# Design review: a minibinder against a CBS domain-containing protein

The target was a CBS domain-containing protein from Streptosporangiaceae.

Target sequence: MSVETTTAAEVMTRALVTVEPEESPLMAWELMWRAGVHHLPVVDACCRLVGVLGREDVAAHWSGGPAEQSQAVVRTLVEGRRCPRVAPDAPLSEVAALMADADCGAVPVLGPDDVLWGLVTTTDVLMALAGRRARPAGDQADDPADVKGGLFHLEPVPSVTCP

Starting binder: SHLLTRFITEKQFNRLIAYFEGPDKRYEKLVKSGELLSMDVLEVKDGYIIQIRVKDKSLKDELKRVIRSQ

Backbone model:
Amino acid sequence: MSVETTTAAEVMTRALVTVEPEESPLMAWELMWRAGVHHLPVVDACCRLVGVLGREDVAAHWSGGPAEQSQAVVRTLVEGRRCPRVAPDAPLSEVAALMADADCGAVPVLGPDDVLWGLVTTTDVLMALAGRRARPAGDQADDPADVKGGLFHLEPVPSVTCP
Amino acid sequence: SHLLTRFITEKQFNRLIAYFEGPDKRYEKLVKSGELLSMDVLEVKDGYIIQIRVKDKSLKDELKRVIRSQ
């Protein structure tokens, strides 16, 4: 494993829990708690990244008072902030440096037009360094607790296209 | 498009299955009409996280009612 040649796309978490910018902060908090995640990407109608919501952002909002809490949406908690982000081909060393410099635990990976492709977390970086990323080619073992499409199998239609 | 992301219990998930796979064959109709764009399910402790992307807000609101139905 070389952090200079391994790319963000190779280590990123692809199966993400996301919300619309209009979602309530309380729902976002529940989703983070239920999914066991510390960060929740906020994506628009075209799957473009609006921002990354952290548990601390919701906690700070909760402390602001009942009236503001009841009327806020997650967009207001993430808009206007500078957030690190990388292209899929960015070296993992760049991602780690951004995490350290920004003191953040997650860096979104964006494709063309800021479409969210994945999220590199501190866990992803640690797993890559430990050599525990995805199984080698030809592996067929199940991943029973990670992400499951298909308990109720639906065939998705083509991706949303923005006008 | 509109995104519905929710934690739901197994009972609520079964209601959602019944809605889609009932005698009206709603899943097939909604996929063919382009109203249901994607559906992902993540199994978590004590239930599921669903992520459903739909074309129209009215379908999102209907799905919210299905999950909450009594």

All structures and binding outcomes here came from computation rather than measurement.

## Binder strands 2 and 3

Between the E43D variant and its parent, the starting design, neither was predicted to be the better binder. Glu43, on binder strand 2, had rested against target Leu151, whereas the shorter aspartate found no lasting partner. The pose shifted, binder Tyr27 lost its hydrogen bond to the target Glu155 backbone, and binder Met39 and Arg53 left target Leu154 and Val160, respectively. These contacts appeared dispensable, and the parent was kept.

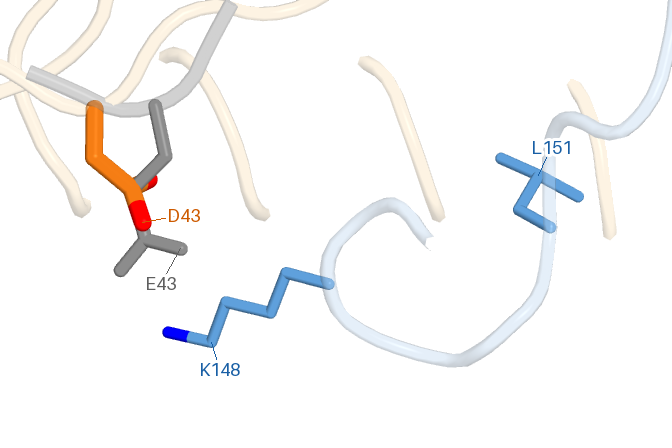
E43D near target Lys148 and Leu151, with the old side chain gray, the new one orange and target residues blue. The close-ups each come from a single predicted structure, whose polar contacts are dashed; the description keeps to bonds found in a majority of the models.

Q51E sent predicted affinity sharply down and was dropped. Gln51, on binder strand 3, had hydrogen-bonded to the backbone of target Leu16 and Thr18 and to the Thr18 side chain. Glutamate kept only the side-chain bond, and binder Tyr27 again lost its hydrogen bond. An amide can donate to backbone carbonyls and a carboxylate cannot, which probably explained the cost.

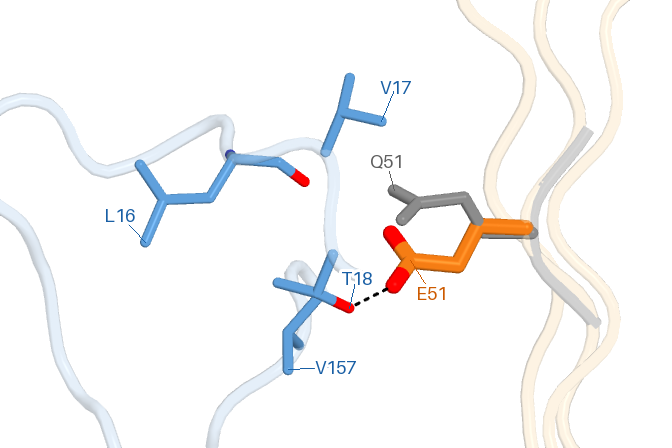
Q51E with target Leu16, Val17, Thr18 and Val157.

Judged against the parent, L37D weakened predicted binding and was not kept. Leu37, on binder strand 2, had grazed target Val157 and Val160; aspartate lay loosely by target Ser159, Val160 and Thr161. The pose moved and the contacts of binder Tyr27 with target Glu155 and binder Met39 with target Leu154 disappeared. E43D had tolerated those losses, so placing a charge beside valines was the likelier cause.

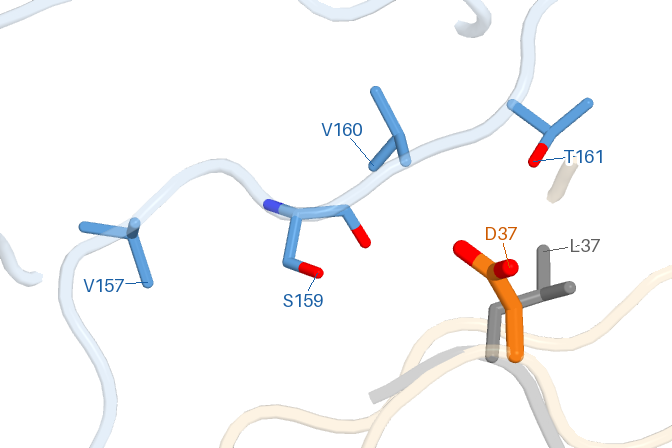
L37D with target Val157, Ser159, Val160 and Thr161.

For L42Y with Y48M, modelled binding deteriorated greatly relative to the parent, which stayed. On binder strand 2, Leu42 had packed against target Val147, while the bulkier tyrosine only brushed it and target Leu16. On strand 3, Met48 lightly met target Leu151, where Tyr48 had made no consistent contact. The same secondary contacts vanished as with E43D. Poorer packing at Val147 may have mattered, but neither substitution was tested alone.

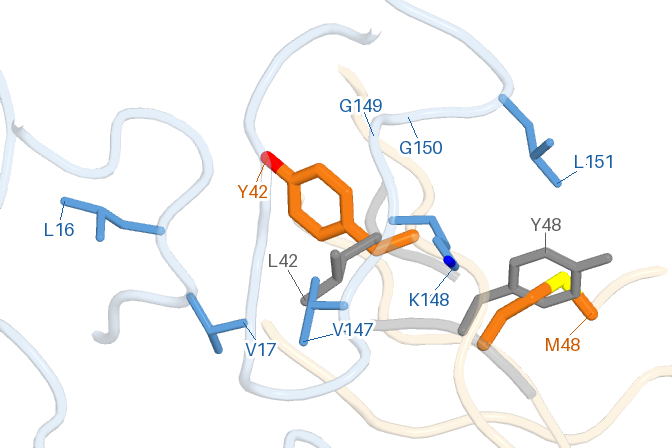
L42Y and Y48M with target residues including Leu16, Val147 and Leu151.

## Binder position 41 and the helices

The V41E variant brought a gain in predicted affinity and became the parent. Val41, on binder strand 2, had only skimmed target Gly149, but glutamate packed against target Phe152. Its longer side chain plausibly brought methylene groups within reach of the ring, outweighing the loss of binder Met39 and Arg53 packing against target Leu154 and Val160.

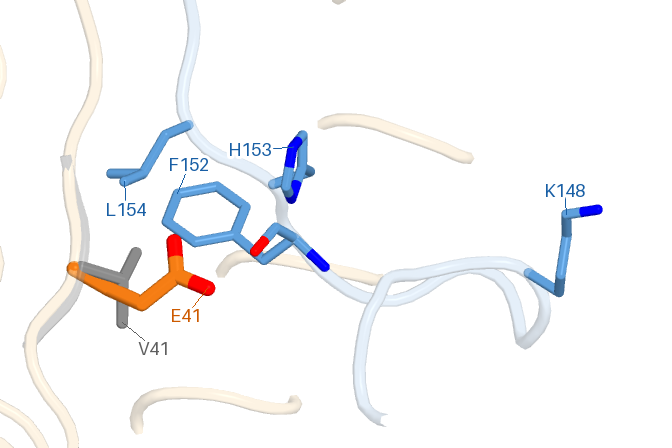
V41E with target Lys148, Phe152, His153 and Leu154.

With V31D, the binder was expected to rank alongside the parent, and the substitution was not carried forward. Neither side chain at this site on binder helix 2 engaged the target steadily, consistent with the outcome. The pose shifted and binder Ile49 reached target Phe152, without evident benefit.

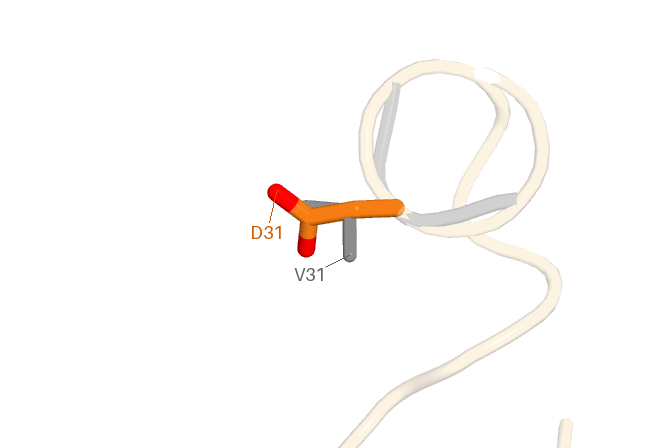
V31D, with the old binder laid onto the new pose and no target residue close enough to draw.

Of the parent and the variant combining F13L with E41R, the variant was the better predicted binder, and both substitutions were carried forward. Binder positions 13, on helix 1, and 41 packed against target Phe152 before and after, so the contacts did not explain the gain. Arginine can lay its long chain and cationic group against an aromatic ring, and leucine may have fitted more easily, but the credit could not be divided.

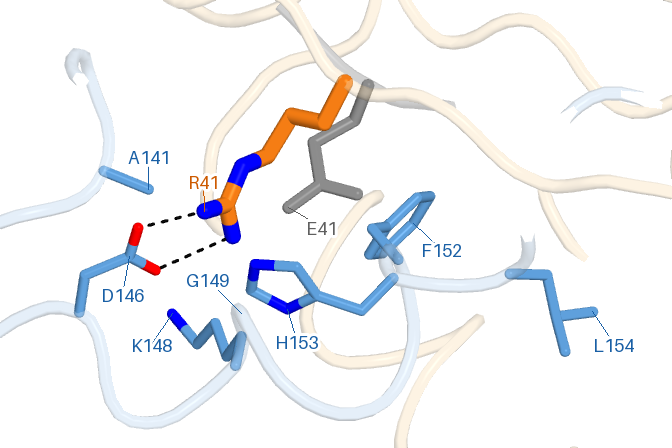
E41R with target residues including Asp146, Lys148 and Phe152.

## Binder strand 3 and the target's loops

Q51I lowered predicted affinity against this new parent and was discarded. Isoleucine's side chain cannot form hydrogen bonds, and only glancing contact with target Leu16 and Thr18 replaced those of binder Gln51. Hydrophobic bulk seemed a poor exchange for polar pairing with this loop.

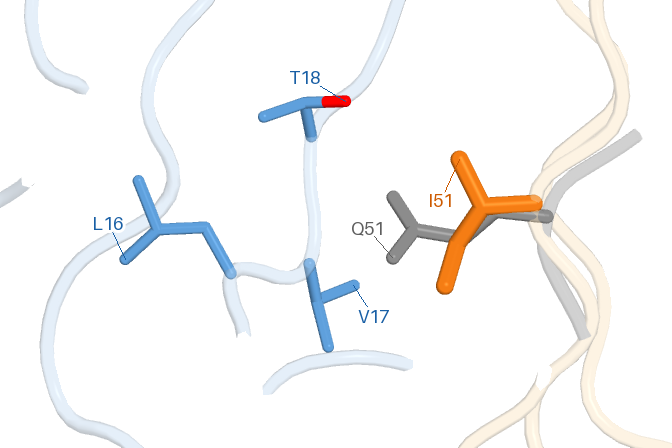
Q51I with target Leu16, Val17 and Thr18.

Compared with the parent, R41H with R53D greatly diminished computed binding, and the pair was dropped. Binder His41 lost the packing against target Phe152 and held no other stable contact. Arg53, on binder strand 3, had hydrogen-bonded to the backbone of target Asp44 and Ala45 and leaned on Cys47; aspartate merely grazed Ala45. Binder Phe20 picked up target Phe152, while binder Leu3 left target Thr18. Losing either arginine's reach could have hurt, as could placing an acid near target Asp44.

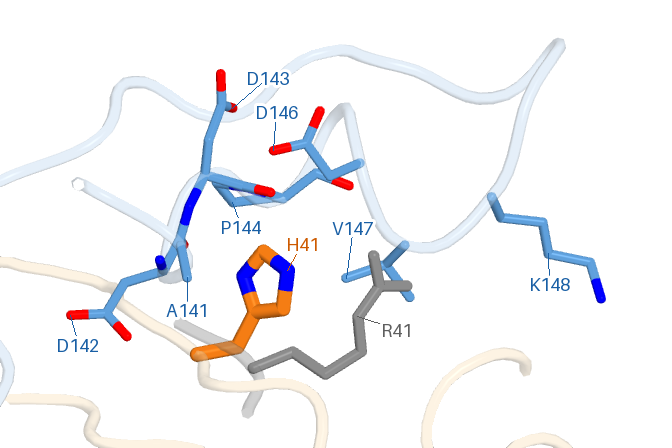
R41H with target residues including Asp143, Asp146, Val147 and Lys148.

Relative to the parent, predicted binding deteriorated severely with Q51Y, which was set aside. Tyrosine retained a hydrogen bond to the target Thr18 backbone but lost those to its side chain and to Leu16. The pose shifted, pulling binder Ser1 from target Ala45 and binder Leu3 from target Thr18 and Val19. New packing of binder Val44 and Arg53 against target Ala35 and Ala45 did not compensate. The ring was probably too large for the site.

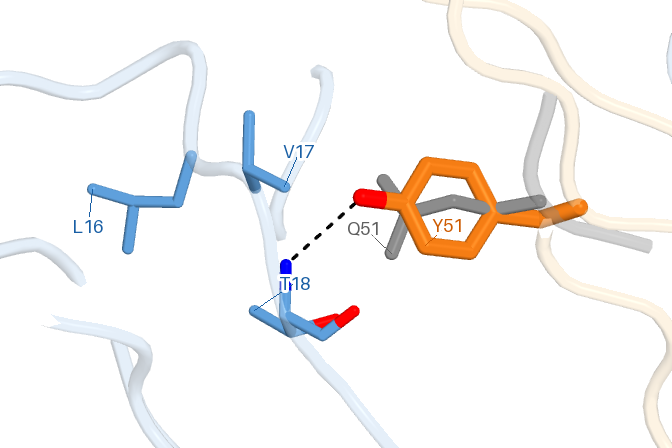
Q51Y with target Leu16, Val17 and Thr18.

## Binder strand 1 and the surroundings of target Phe152

The H2F variant showed parity in predicted affinity, so the parent remained. At this position on binder strand 1, histidine and phenylalanine both made only marginal contact with target Glu20, which presumably offered a hydrophobic ring little to bury against.

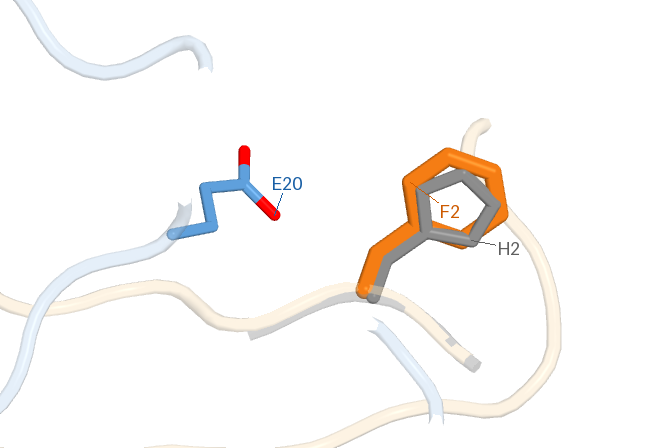
H2F with target Glu20.

With R6K, the binder was predicted to rank below the parent, and arginine stayed. On binder strand 1, Arg6 had formed a salt bridge with target Glu23 and lain against Met27. Lysine lost the bridge and only brushed target Met27 and Leu31, while binder Leu3 slipped off target Thr18. Positive charge alone seemed insufficient without arginine's reach and broad hydrogen-bonding group.

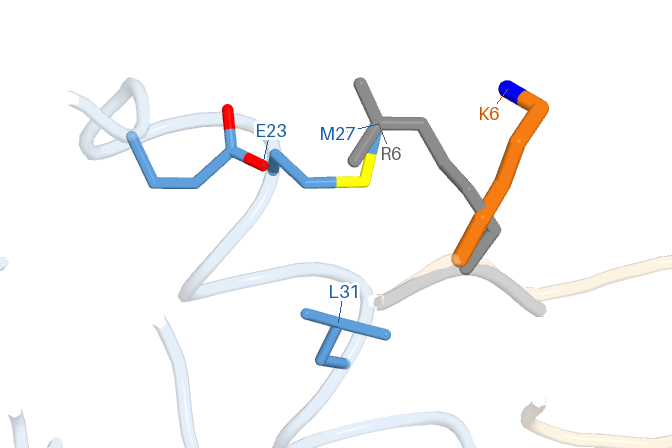
R6K with target Glu23, Met27 and Leu31.

Neither the D40Q variant nor the parent emerged as the stronger modelled binder, and the parent was retained. Both side chains, on binder strand 2, sat at the fringe of target Phe152 and Pro156, which may explain why removing the charge mattered little. Added packing between binder Arg41 and target Val147 brought no clear advantage.

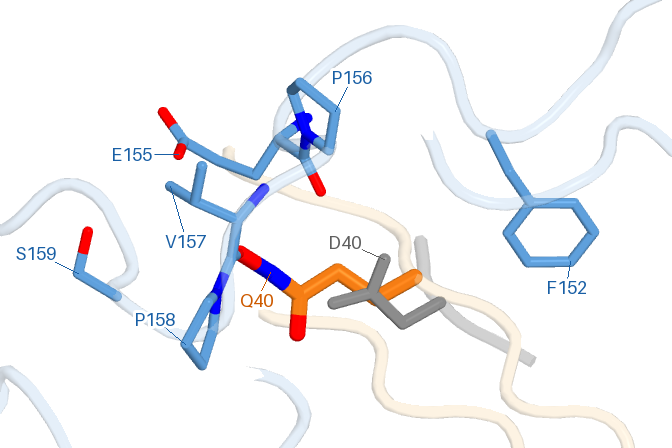
D40Q with target residues including Phe152, Glu155 and Pro156.

R6W with D40L moved predicted affinity down, and neither was adopted. Binder Trp6 made no persistent contact, forfeiting target Glu23 and Met27, while binder Leu40 settled against target Ala15 and Val17. Strand 1 contacts rearranged: binder Leu3 traded packing against target Thr18 and Val19 for Glu20, binder Phe7 gained target Met27 and Glu30, and binder Thr5 lost its hydrogen bond to the target Thr18 backbone. R6K pointed to the missing arginine as a cause, although the effect of D40L remained unknown.

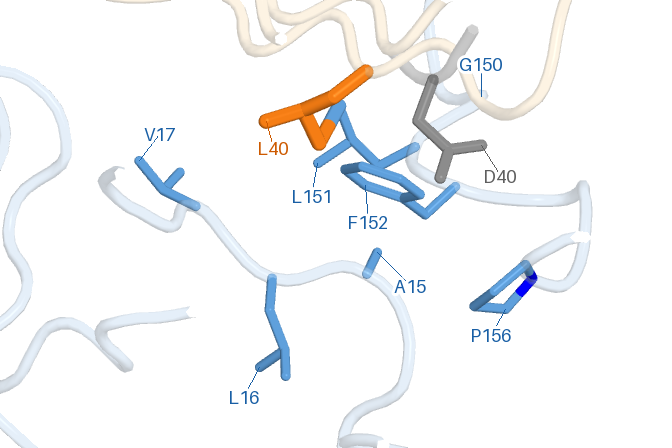
D40L with target residues including Ala15, Val17, Phe152 and Pro156.

Judged against the parent, L36I with R41G reduced expected binding and was rejected. In a binder loop, Ile36 just reached target Leu154, where leucine had lacked a regular partner. Binder Gly41 gave up target Phe152 and scarcely met Leu151. Glycine has no side chain to pack and tends to destabilize strands, making it the likelier cause, though it was not isolated.

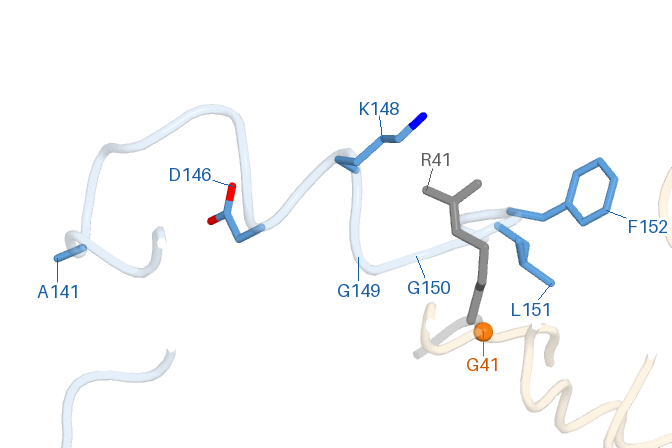
R41G with target residues including Gly149, Leu151 and Phe152.

With L13M, predicted binding stayed essentially unchanged from the parent, and leucine was kept. Both side chains packed from binder helix 1 against target Phe152, suggesting that the site accepted either hydrophobic shape.

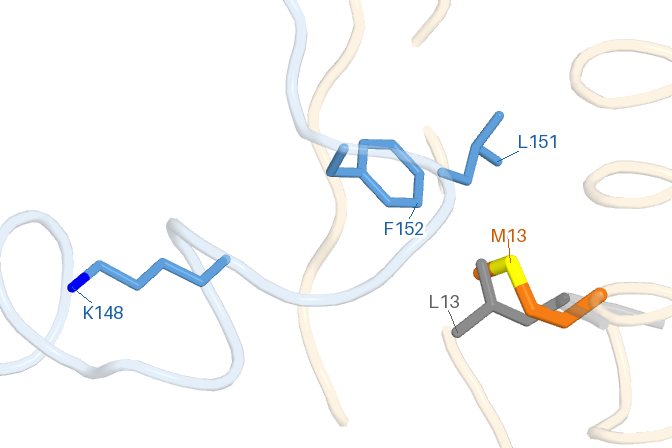
L13M with target Lys148, Leu151 and Phe152.

## The whole interface

The best design carried F13L and V41R, the latter reached through V41E. It was predicted to bind better than the starting design, and its interface was modelled with confidence.

Final binder: SHLLTRFITEKQLNRLIAYFEGPDKRYEKLVKSGELLSMDRLEVKDGYIIQIRVKDKSLKDELKRVIRSQ

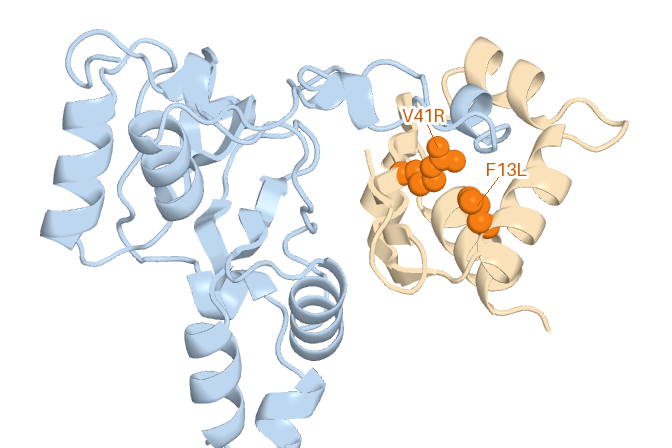
The final complex, with the target pale blue, the binder pale orange and side chains that differ from the start as orange spheres.

The predictions favored glutamine at binder position 51, to hydrogen-bond with target Leu16 and Thr18, and arginine at binder position 6, to pair with target Glu23 and cover Met27. Around target Phe152, they favored a long side chain at binder position 41, best as arginine alongside leucine or methionine at 13. Binder Arg53, bonded to the backbone of target Asp44 and Ala45, also looked worth keeping, though it was changed only in a pair. Binder Ile49 supplied hydrophobic packing against target Val17, Leu31, Arg34 and Ala35 but was never varied.

The predictions disfavored acidic, branched or aromatic replacements for binder Gln51, lysine at 6 and aspartate at 37. Paired substitutions that lost packing from binder position 41 or 42 also fared poorly, while the single substitutions at 2, 31, 40 and 43 offered no predicted gain.